Student: The target is a Bacillus cereus group protein containing a transcription elongation factor GreA/GreB N-terminal domain: MSIERQYIEKVIVDMEKRMNHLTKMRKLHDEKLNSLEDDGTFEEGLYKGYNNAQEREMDFLKTELTFLKGALEK

The starting antibody Fv is: VH: EVQLVESGPGLVQPSQSLSITCTVSGFSLTSAEVHWVRQSPGKGLEWLGVIWDEGLTSYNAAFISRLSITKDNSKSQVFFKMNSLQPNDTAVYYCDRMGEYYPDGDYWGQGTLVTVSA VL: DVLMTQSPLSLPVSLGDQASISCRSSQTLQNEFDVNYLEWYLQKPGQSPKLLIYKASILDYGVPDRFSGSGSGTDFTLKISRVEAEDLGVYYCFQDPDLTLTFGGGTKLEIK

How does it sit?

Tutor: Every structure and outcome here is a computed prediction, with no assay behind it. Numbering is sequential along each chain; binder residues carry VH or VL, and unlabelled ones are the target's.

The Fv meets a lysine-rich helical surface. VH E100, VL D96, VL D98 and VL E32 form salt bridges with K17, K24, K27 and K62 respectively, while VL K55 pairs with E16. VH W52, VH L56 and VL L99 cover the patch around K24, M25 and L28.

Student: Trial 1 changes VL F to E at position 33, D to K at 96 and P to N at 97. The phenylalanine rests on M19 and K62, the aspartate bonds to N20 and K24, and the proline makes little contact. Does binding improve, suffer or hold?

Tutor: It likely suffers. No reliable pose emerges. Placing lysine near K24 and losing aromatic packing are plausible costs, but they cannot be separated.

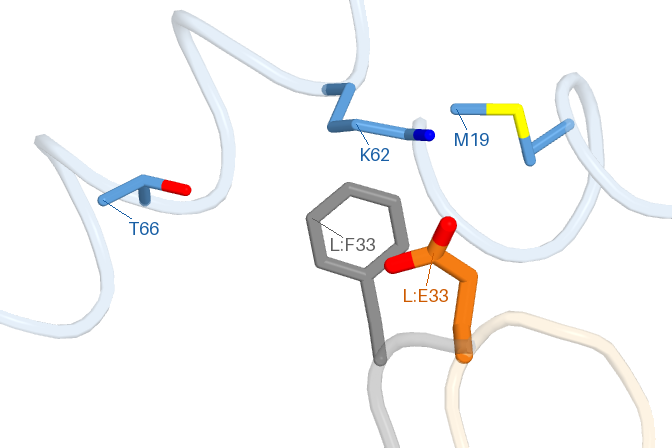
VL F to E at position 33, old side chain gray and new orange, with target M19, K62 and T66 in blue. Only one of the repeated predictions is pictured each time, with dashes for its possible hydrogen bonds; the text goes by what most predictions agree on, which may be fewer bonds.

Student: Trial 2 changes VH W to R at position 52, VL D to Y at 96 and VL L to W at 99. All three original residues contact K24. Does the binder hold on differently?

Tutor: Yes, its predicted hold is far weaker, with no dependable pose. Together, the mutations may disrupt the fit around K24.

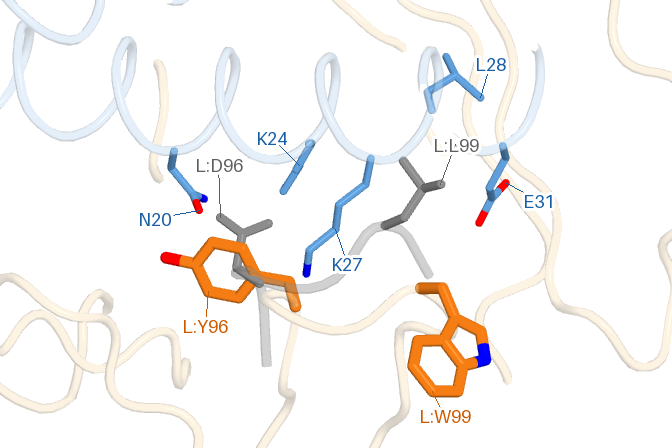
VL L to W at position 99 and D to Y at 96, overlaid on the earlier pose near target N20, K24, K27 and L28.

Student: Trial 3 changes VH Y to G at position 101, removing a ring that lies against V13. Should it bind worse than the current lead?

Tutor: No, it should bind about the same. Glycine makes no lasting contact and VL D96 loses its hydrogen bonds to N20, but VH W52 reaches L28 and VH E54 bonds to H29, perhaps compensating.

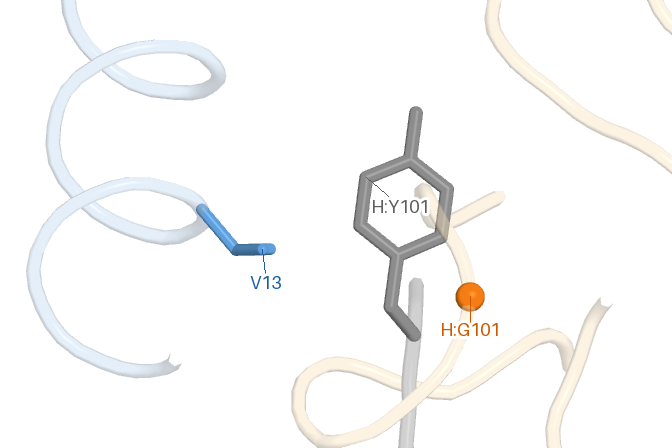
VH Y to G at position 101, beside target V13.

Student: Trial 4 changes VH W to G at position 52, where tryptophan covers K24 and M25. Should I worry about binding?

Tutor: Yes, it is predicted to worsen sharply, leaving no trustworthy pose. This lone mutation suggests that the broad ring supplies important packing against methionine and the lysine's hydrocarbon stem.

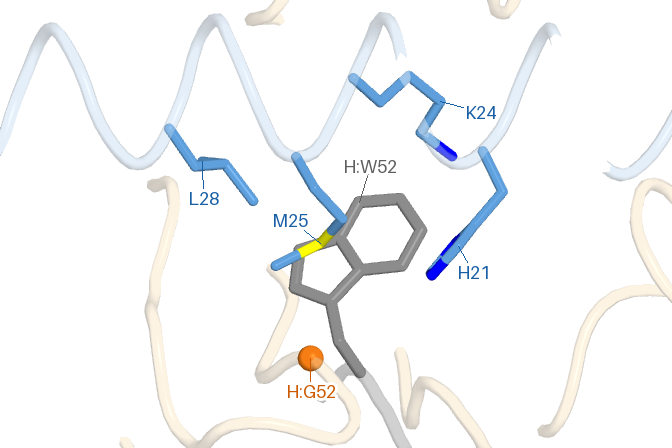
VH W to G at position 52, with target H21, K24, M25 and L28.

Student: Trial 5 changes VH E to P at position 33, VH L to V at 56 and VL L to V at 101. VH L56 leans on L28; the other two graze H21 and K24 respectively. What is your estimate?

Tutor: It likely impairs binding, so the start remains the current lead. The pose is uncertain; proline might distort its loop, or the shorter valines might pack less well.

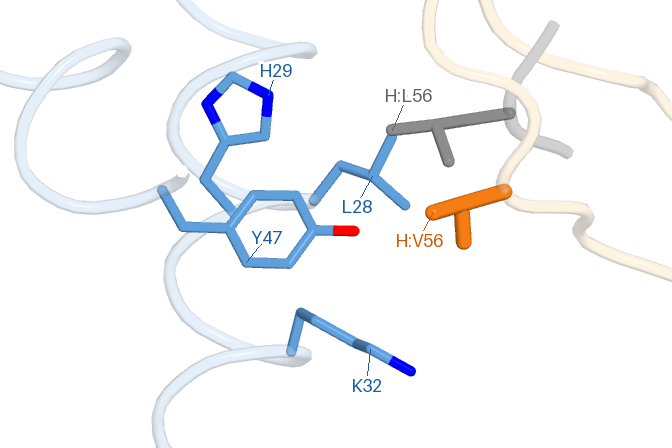
VH L to V at position 56, with target L28, H29, K32 and Y47.

Student: Trial 6 changes VH D to E at position 53, which just brushes H21. Does the grip change?

Tutor: Yes, it is predicted to tighten, and this becomes the current lead. Glutamate still only brushes H21, but neighbouring VH W52 gains packing on L28, so the benefit may be indirect.

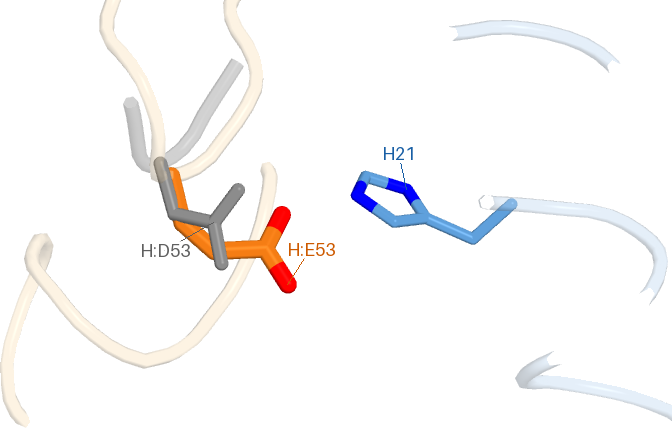
VH D to E at position 53, beside target H21.

Student: Trial 7 changes VL L to R at position 101, at the fringe of K24. Should that bind worse?

Tutor: No, about the same is expected, and it is not kept. Arginine brings positive charge near K24, and VH W52 loses its packing there. New contact between VL F33 and M58 may offset that.

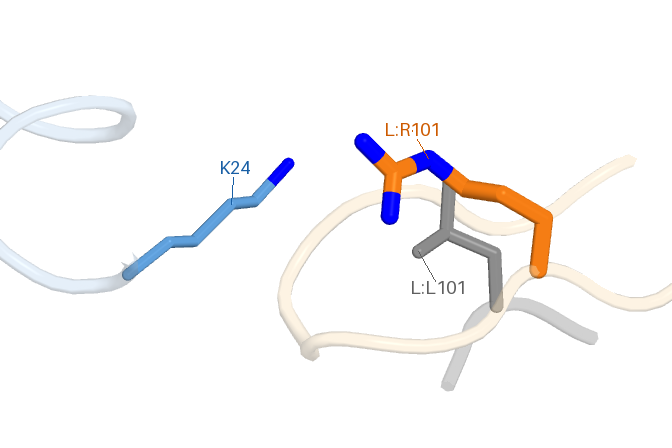
VL L to R at position 101, beside target K24.

Student: Trial 8 changes VL P to L at position 97, which skims N20, K24 and K27. Could that wreck binding?

Tutor: No, it should enhance it, and the mutation joins the current lead. Leucine remains peripheral and VL D98 loses its salt bridge to K27, so the contacts do not explain the gain.

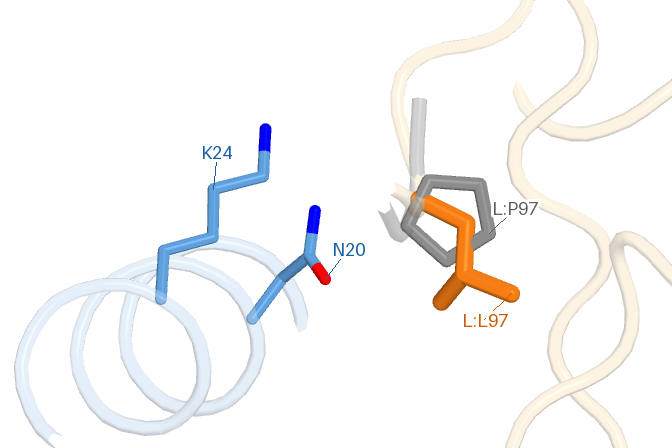
VL P to L at position 97, with target N20 and K24.

Student: Trial 9 changes VH E to T at position 53, VL Y to W at 37 and VL D to Y at 98. VL Y37 hydrogen-bonds to the E16 backbone and rests on N20; the others hardly reach the target. Better, worse or unchanged?

Tutor: Likely better, and all three carry forward. Tryptophan gives up the hydrogen bond but lies across E16, K17 and N20, while the other two stay marginal. Its wider surface may help, though no mutation is isolated here.

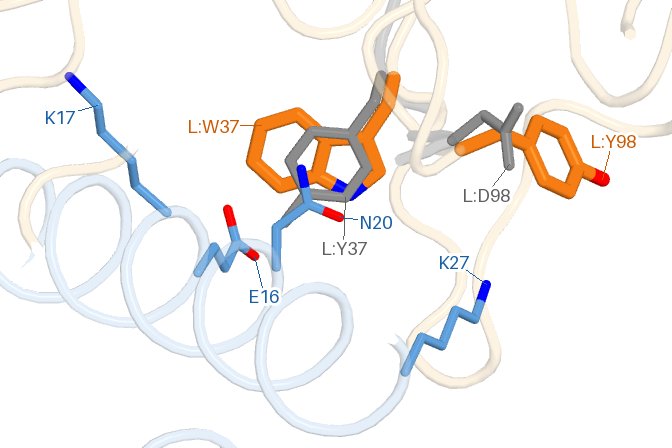
VL Y to W at position 37 and D to Y at 98, with target E16, K17, N20 and K27.

Student: Trial 10 changes VH Y to F at position 102, in glancing contact with K10. Does it hold any differently?

Tutor: Not really, by prediction, so the current lead stands. Phenylalanine also only grazes K10, suggesting the hydroxyl adds little. VH W52 regains L28, a contact lost in trial 9, so that contact alone does not ensure improvement.

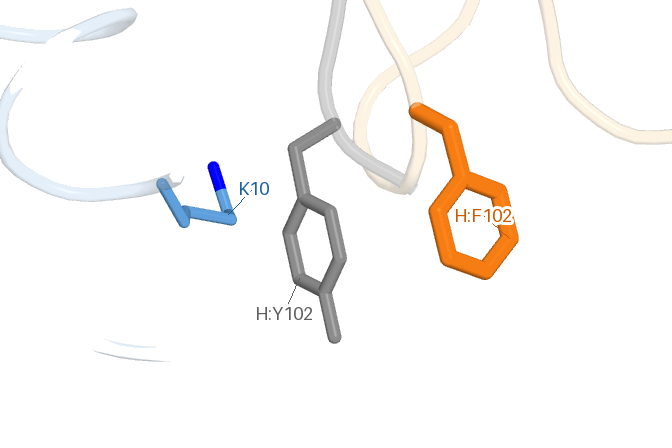
VH Y to F at position 102, beside target K10.

Student: Trial 11 changes VH E to D at position 100, VL E to Q at 32 and VL L to W at 101. VL E32 pairs with K62, VH E100 now scarcely meets K17, and VL L101 skims K24. Should binding be worse?

Tutor: Yes, it is predicted to be far worse. Glutamine loses the K62 bridge, and the other two still make little contact. VH W52 also leaves K24, and VH E54 shifts from H21 to H29. That rearrangement may be the cost, but its cause is unresolved.

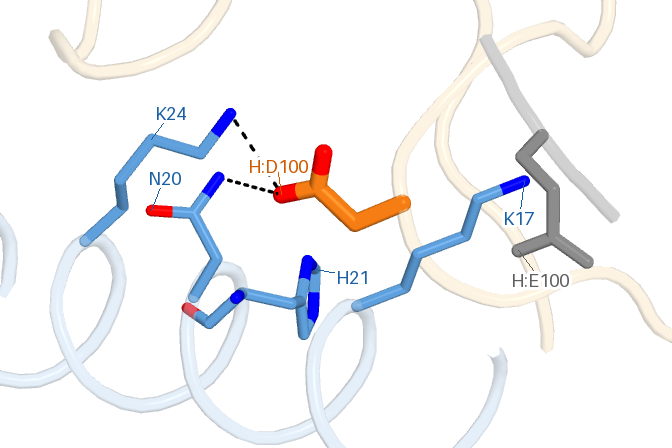
VH E to D at position 100, the old binder overlaid on the new pose, with target K17, N20, H21 and K24.

Student: Trial 12 changes VL D to S at position 96. The aspartate salt-bridges K24, and its backbone hydrogen-bonds to N20 and K24. Should I be concerned?

Tutor: No, predicted binding seems unaffected, though serine is not adopted. The bridge goes while the backbone bonds survive, suggesting the charge is dispensable here.

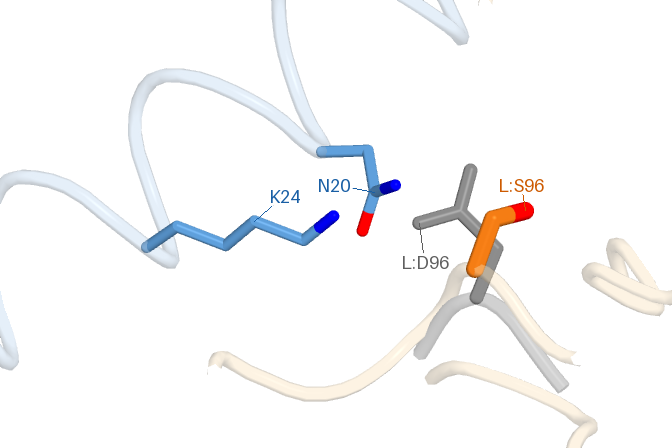
VL D to S at position 96, with target N20 and K24.

Student: Trial 13 changes VH L to M at position 56, which sits against L28. What effect do you expect?

Tutor: It likely maintains binding, and leucine stays. Methionine keeps L28 and adds H29, so it probably does much the same hydrophobic job.

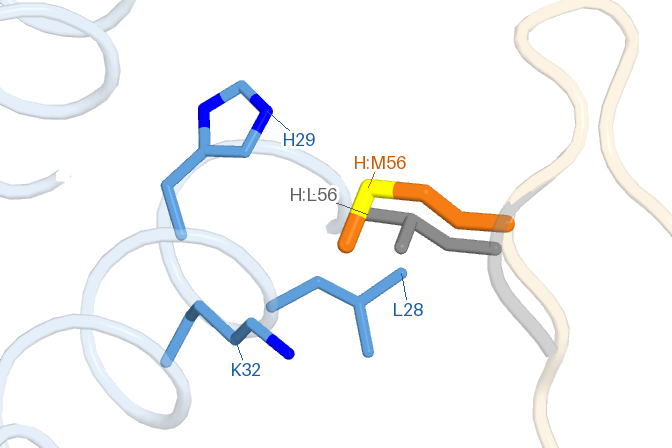
VH L to M at position 56, with target L28, H29 and K32.

Student: Trial 14 changes VL E to D at position 32, shortening the salt-bridge partner of K62. Is the hold any different?

Tutor: Not appreciably in the predictions, and glutamate stays. Aspartate has no persistent target contact, so losing this bridge probably does not explain trial 11 by itself.

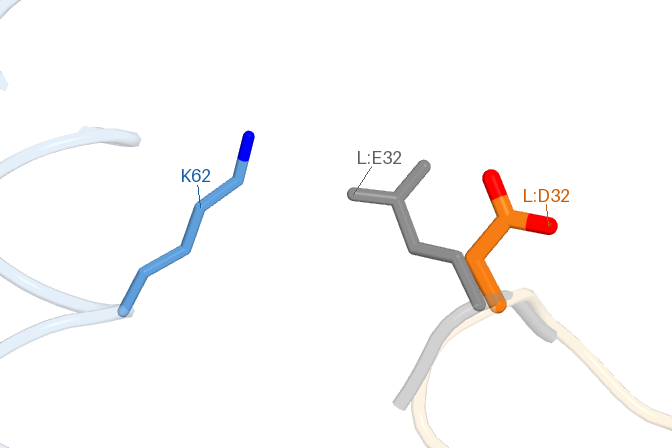
VL E to D at position 32, beside target K62.

Student: Trial 15 changes VH L to Y at position 56, again replacing the leucine on L28. Should it bind worse than the current lead?

Tutor: No, it should be about level, and it is not kept. Tyrosine spreads over M25, L28, H29, K32 and Y47 and hydrogen-bonds to H29. The cost of stripping water from polar groups may cancel the added contact.

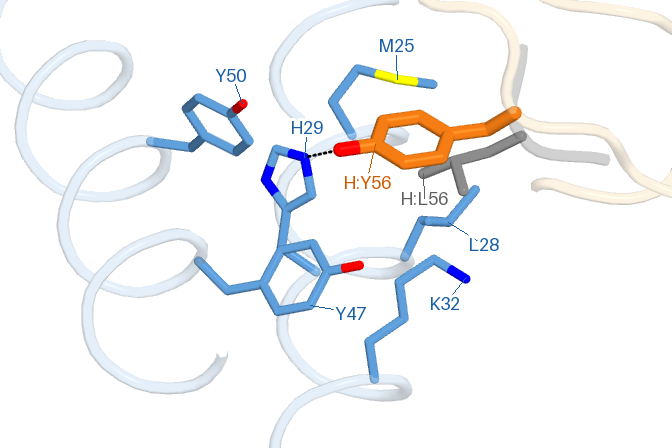
VH L to Y at position 56, with target M25, L28, H29, K32 and Y47.

Student: Trial 16 changes VL W to Y at position 37, D to Y at 96 and Y to Q at 98. The tryptophan covers E16, K17 and N20, the aspartate bonds to N20 and K24, and the tyrosine grazes K24 and K27. Is binding at risk?

Tutor: Yes, it is predicted to worsen. VL Y37 recovers its E16 backbone bond but packs only against N20, VL Y96 keeps the backbone bonds without the salt bridge, and VL Q98 stays marginal. Since serine tolerates losing that bridge, reduced packing at VL 37 or bulk at VL 96 seems likelier, though neither is isolated.

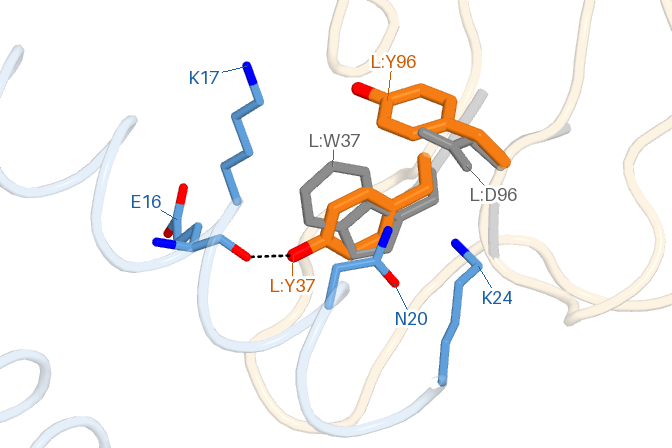
VL W to Y at position 37 and D to Y at 96, with target E16, K17, N20 and K24.

Student: Which design comes out best?

Tutor: The one from trial 9: VH: EVQLVESGPGLVQPSQSLSITCTVSGFSLTSAEVHWVRQSPGKGLEWLGVIWTEGLTSYNAAFISRLSITKDNSKSQVFFKMNSLQPNDTAVYYCDRMGEYYPDGDYWGQGTLVTVSA VL: DVLMTQSPLSLPVSLGDQASISCRSSQTLQNEFDVNWLEWYLQKPGQSPKLLIYKASILDYGVPDRFSGSGSGTDFTLKISRVEAEDLGVYYCFQDLYLTLTFGGGTKLEIK

It carries VH T53 and VL W37, L97 and Y98. It is predicted to bind far better than the start, with moderate confidence in the interface.

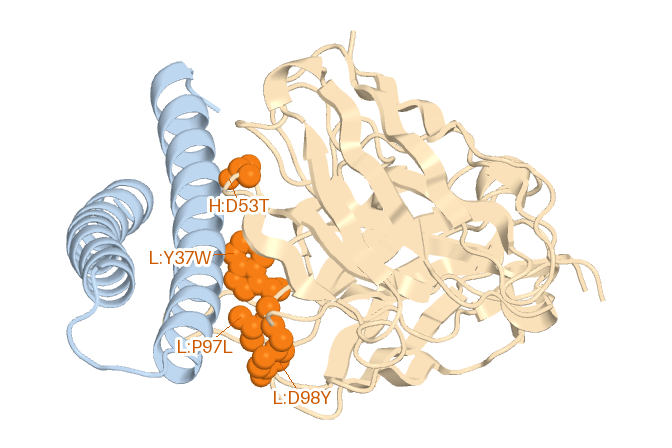
The final complex, target pale blue and binder pale orange, with side chains that differ from the start as orange spheres.

Student: What does this target want from a binder?

Tutor: The predictions favor broad packing along the helix from E16 to L28. The clearest case is tryptophan at VH 52, over H21, K24 and M25. Around it, VH E54 hydrogen-bonds to H21, VL L99 covers K24 and L28, and the VL 96 backbone bonds to N20 and K24, with either aspartate or serine. Leucine, methionine and tyrosine serve similarly at VH 56. Further along, VL F33 rests on M19 and K62, and VL K55 pairs with E16.

They also favor leucine at VL 97, for unclear reasons, and tryptophan at VL 37 in combination with VH T53 and VL Y98. Despite the target's many lysines, several salt bridges appear individually expendable. Avoid stripping the ring from VH 52, be wary of combining bulky or positive replacements around K24, and do not assume that extra contacts mean stronger predicted binding.